Client: The target is a bacterial YbaB/EbfC family nucleoid-associated protein: MTPDRRLDQIEPLIADVLQKVDRLVEGQGQILELSVRADQKADSIAKGMVELTLSTQRQYEDLKAGQEALMQYLREKLP

The starting minibinder is: MSEEEREALKERARRQKDSIDRLEAELAELLDLAEEIEPEADDDDKERVEIIKALIRYIESVLKKAYKIEELLEEFLS

Here is the predicted structure of the unmutated complex.
């Protein structure tokens, strides 16, 4: 199989991984929100988790935008 | 929050850690494949390989942060 055809097989697998990451990040936010609202034991720990979650969500949004631009670039290279 | 709800959220966080482990393994396989292709690739395909590797590494960094959050959630819910 040529390198071009093997690379074409990788692209949809990366897209599938990104869909799974999207669901994971979404679910993680839900768990955090429910945990913090229902339980007010530790404000400093909750603040740290919120900040890390927000940082992860921003990083994921940057990744999603970059992946969309990259996939369009790769489609334009195909005949 | 009831003890039952707390245990359910802890179990959900554990399952998400398992999902992260599986995704990291899948990305390692994709990275190995991309590196296997690279020596055979022409200049255009080498560029594709570098872009694919950069995406994989970025996704891995997101997953590392997500894993840390799951560990903290389990501690918070303990």
């Amino acid at each position: 199989m040529t390198p071009d055809r093997r690379l074409d097989q990788i692209e949809p697998l990366i897209a599938d991984v990104l869909q799974k990451v999207d669901r994971l990040v979404e679910g993680q936010g839900q768990i955090l929100e429910l945990s913090v609202r229902a339980d007010q034991k530790a404000d400093s720990i909750a603040k740290g988790m919120v900040e890390l979650t927000l940082s992860t969500q921003r990083q994921y949004e940057d990744l999603k935008a970059g992946q969309e631009a990259l996939m369009q670039y790769l489609r334009e290279k195909l005949p | 929050m009831s003890e039952e709800e707390r245990e359910a959220l802890k179990e959900r966080a554990r399952r998400q850690k398992d999902s992260i482990d599986r995704l990291e393994a899948e990305l390692a396989e994709l990275l190995d494949l991309a590196e296997e292709i690279e020596p055979e690739a022409d200049d255009d395909d080498k560029e594709r390989v570098e872009i694919i590797k950069a995406l994989i590494r970025y996704i891995e960094s997101v997953l590392k942060k997500a894993y840390k959050i799951e560990e903290l959630l389990e501690e918070f819910l303990s």

All structures and mutation effects here are inferred from a model's predictions, not measured.

How does a binder mutant with L30Y, R48Y, Y58V and A66V fare?

Consultant: It underperforms the start in silico, and the model cannot place it reliably. R48Y removes the charge that pairs with target D4 and D8, while Y58V shrinks a side chain lying against target Q59 and L63. Either could matter, as could the other mutations. The start remains the working design.

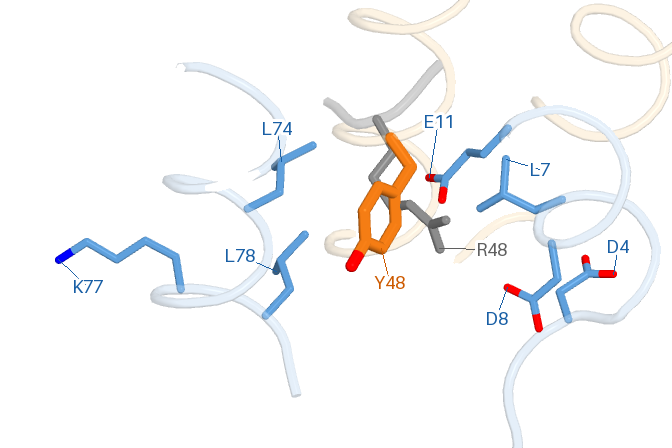
R48Y near target D4, L7 and D8, with the old side chain gray, the new one orange and target residues blue. Each close-up shows one of several predicted models, with close polar atoms joined by dashes; only those that persist from model to model count as bonds in the text.

Client: What about S19F with K65N?

Consultant: They make no appreciable difference in silico and are not kept. In the binder's first helix, F19 gains contact with target K20. In its second, N65 still hydrogen-bonds to target Q59 but no longer to S55, so gain and loss may cancel.

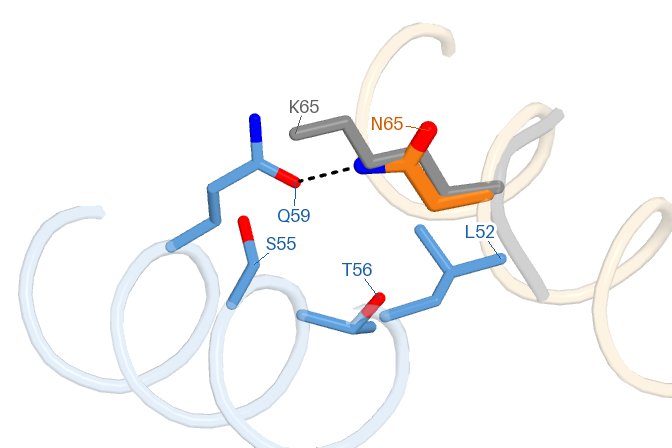
K65N beside target S55, T56 and Q59.

Client: And I69T alone, in the second helix?

Consultant: This mutant outperforms in silico and becomes the working design. Threonine stays against target Q28 and L52 but lets go of T53. A smaller, more polar side chain may suit the neighboring glutamine, though no new hydrogen bond appears.

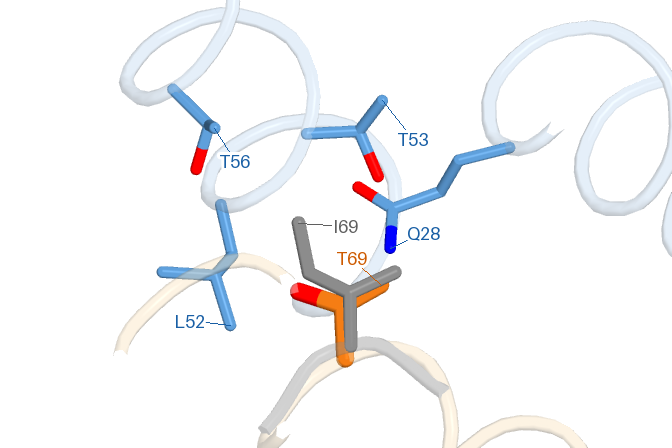
I69T among target Q28, L52 and T53.

Client: What does L77S do, near the binder's C-terminus?

Consultant: It underperforms in silico, so leucine stays. L77 only grazes target S35, and serine finds no lasting partner. Binder M1, L9 and R12 also lose contacts, suggesting that the leucine helps hold the two ends of the binder in position.

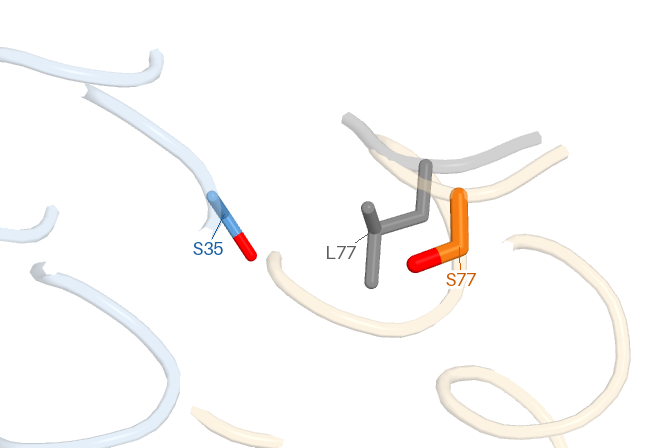
L77S beside target S35.

Client: How about E36D and I56T?

Consultant: The pair underperforms the working design in silico. Binder E36 forms a salt bridge with target R6, which the shorter aspartate hardly reaches here. Position 56 brushes target I14 either way, but threonine brings a hydroxyl to a hydrophobic spot. Both could contribute.

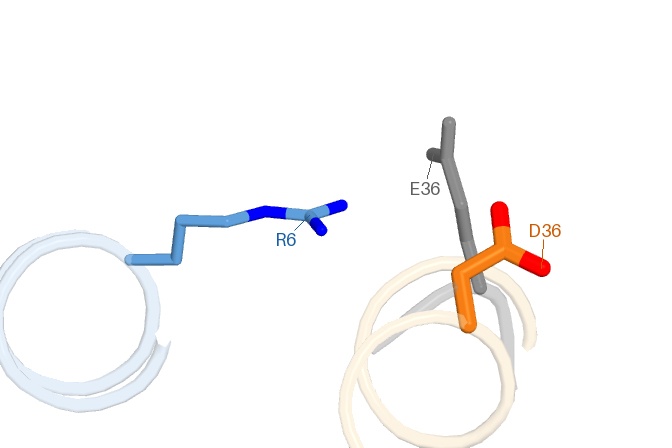
E36D beside target R6.

Client: And L30N with I52V?

Consultant: In silico, this mutant also underperforms. Binder V52 preserves the contacts with target I10, E11 and I14, whereas N30 largely loses the leucine's hold on target L13. A polar amide facing that nonpolar surface is the likelier cause.

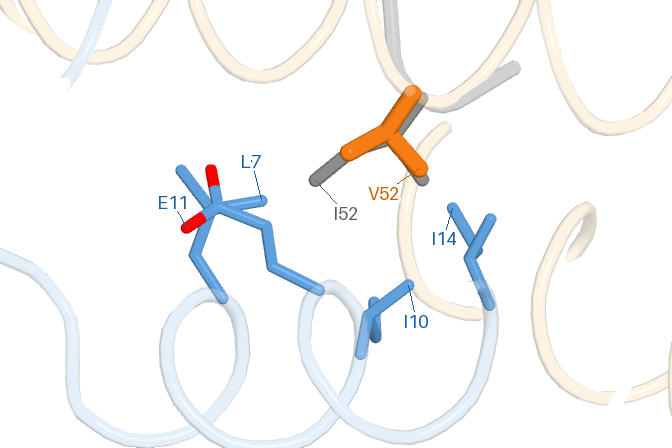
I52V near target I10, E11 and I14.

Client: What happens with L23D and I56V?

Consultant: They underperform by a wide margin in silico, leaving no trustworthy arrangement of the complex. Binder L23 normally rests against target K20. Aspartate might seem a natural partner for lysine, but it sacrifices nonpolar surface and favors helices less. I56V also trims a side chain near target I14, so the cause is not isolated.

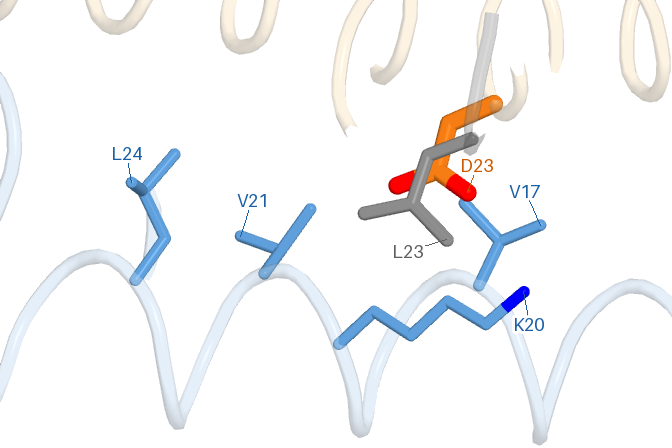
L23D among target V17, K20, V21 and L24.

Client: What of I20G, L27F, E70P and L72Q together?

Consultant: This mutant heavily underperforms in silico, and its placement is uncertain. The original residues meet target L24, V17, Q28 and M49, respectively. Glycine and proline both tend to destabilize helices, and here each binder helix receives one, so the scaffold itself may suffer.

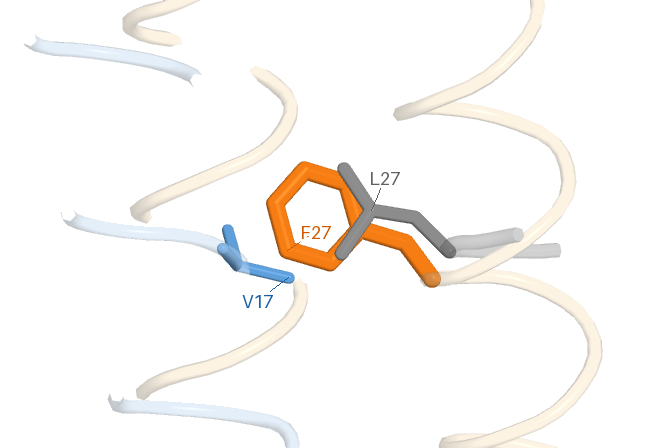
L27F beside target V17.

Client: And V62L combined with K65N?

Consultant: The combination underperforms in silico. Binder L62 reaches beyond target Q59 to T56 and Y60, but N65 drops the hydrogen bond to target S55, and binder S61 loses its bond to Q59. Since K65N is tolerated alongside S19F, the larger residue at 62 may be disturbing this polar network.

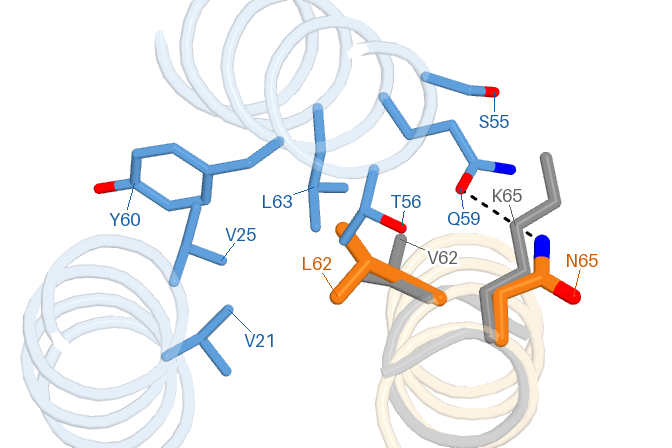
V62L and K65N near target S55, T56, Q59 and Y60.

Client: How do D44S and E74I fare?

Consultant: They outperform in silico, and both join the working design. The contacts don't explain it: binder position 44 skims target L78 before and after, while 74 has no consistent partner on the target.

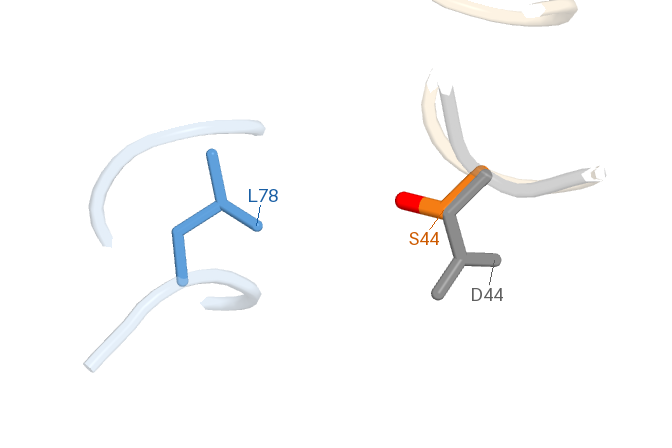
D44S beside target L78.

Client: What about I51M and A66L?

Consultant: This mutant outperforms the working design in silico and replaces it. Both mutations extend the second helix's reach. Flexible M51 keeps target L70 and adds Y73. L66 retains the backbone hydrogen bond to target Q28 while settling against V25 and T56, plausibly filling space that alanine leaves empty.

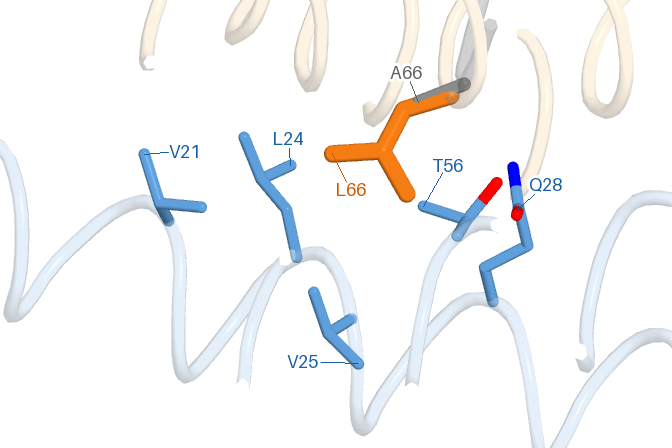
A66L among target V25, Q28 and T56.

Client: And L55I with F76T?

Consultant: The result is roughly level in silico, so neither is adopted. Binder I55 trades target I14, L63 and Q67 for L70. T76 keeps only target M49 from the broad patch that phenylalanine covers. New contacts from binder I59 and L66 may compensate.

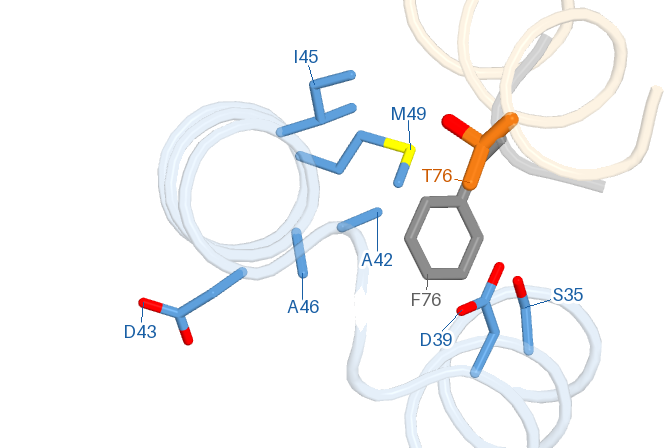
F76T near target S35, D39, I45 and M49.

Client: What comes of E5L, L33E, D45S and I52F?

Consultant: Together they outperform in silico, and all enter the working design. Binder F52 spreads from target L7 across I10, E11, I14 and L74, a largely hydrophobic surface suited to an aromatic ring. E33 adds a salt bridge to target R6 while still touching I10. S45 replaces a like-charge encounter with target D4 by a hydrogen bond, and L5 merely brushes target A38. No single mutation can be given the credit.

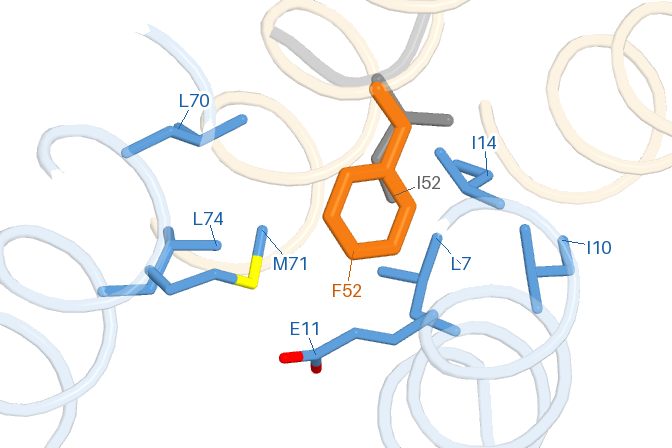
I52F among target L7, I10, E11, I14 and L74.

Client: How about R12N, E33A, E40W and L77F?

Consultant: That set underperforms sharply in silico. Binder N12 loses the hydrogen bond to target Q30, and A33 gives up the salt bridge to target R6. W40 scarcely reaches target P3, and although F77 now leans on target S35, binder L9 loses its own contact there. The added bulk apparently cannot make up for these losses.

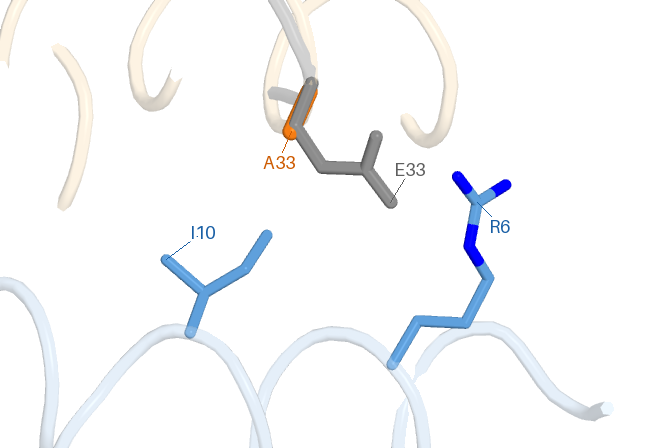
E33A beside target R6 and I10.

Client: And V62R with L73F?

Consultant: Compared with the working design, it underperforms in silico. Binder R62 leaves target Q59 and only grazes V25, a poor partner for a charge. F73 keeps target I31 and L32 but exchanges M49 for S35. Binder M1 and L9 lose contacts nearby, perhaps through crowding.

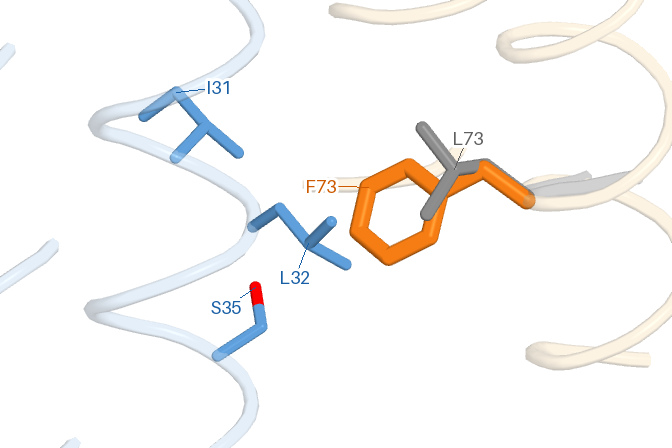
L73F near target I31, L32 and S35, with the old binder laid onto the new pose.

Client: What about L9M, E36D, L66V and L73F?

Consultant: This mutant greatly underperforms in silico. Binder M9 loses close contact with target I31, L34 and S35, V66 keeps only its backbone hydrogen bond to target Q28, and F73 swaps target L32 for S35. D36 preserves the salt bridge to target R6 this time, so lost hydrophobic fit is the more plausible explanation.

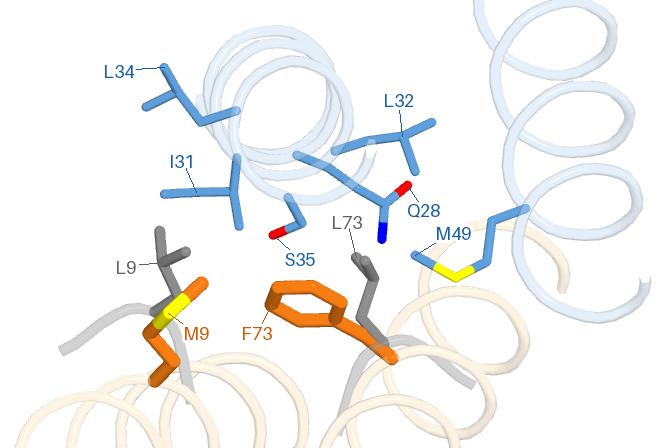
L73F and L9M near target I31, L32, L34, S35 and M49.

Client: Which design comes out best overall?

Consultant: The working design carrying E5L, L33E, D44S, D45S, I51M, I52F, A66L, I69T and E74I. It far outperforms the start in silico, and its interface is predicted with confidence.

Its sequence is: MSEELREALKERARRQKDSIDRLEAELAELLDEAEEIEPEADDSSKERVEMFKALIRYIESVLKKLYKTEELLIEFLS

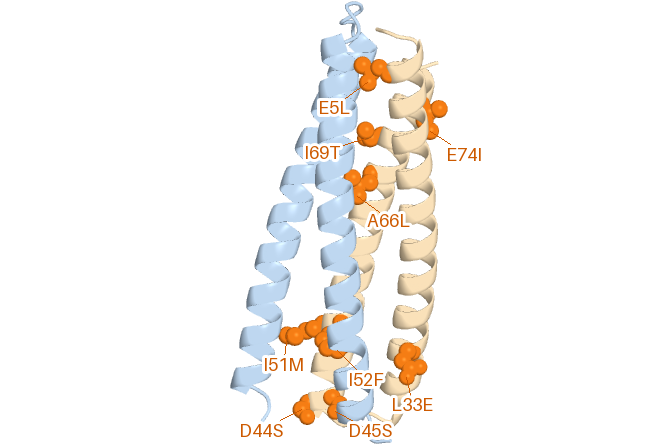
The final complex, with the target pale blue, the binder pale orange and side chains that differ from the start as orange spheres.

Client: So what does this target want from a binder?

Consultant: The predictions favor two helices sharing a long hydrophobic face. On the first, binder L9, I20, L23, L27, L30 and I37 follow the target from S35 back to P3. On the second, they favor an aromatic at 52 against target L7, I10 and I14, methionine at 51 by target L70 and Y73, and leucine at 66 by target V25 and T56, though each arrives with other mutations. Bigger is not always better: the preferred design has compact V62 and T69, and leucine at 73.

Around that face, the predictions favor matched polar partners. Binder E33 and E36 meet target R6, binder R48 meets target D4, D8 and E11, and neutral S45 sits by target D4. Binder R12 and E70 hydrogen-bond to target Q30 and Q28, respectively, and binder S61 and K65 to target Q59.

Judging mostly from combined mutations, the predictions argue against polar replacements at binder 23, 30 and 77, glycine or proline within the helices, extra bulk at 62 and 73, and stripping target R6 or Q30 of their partners.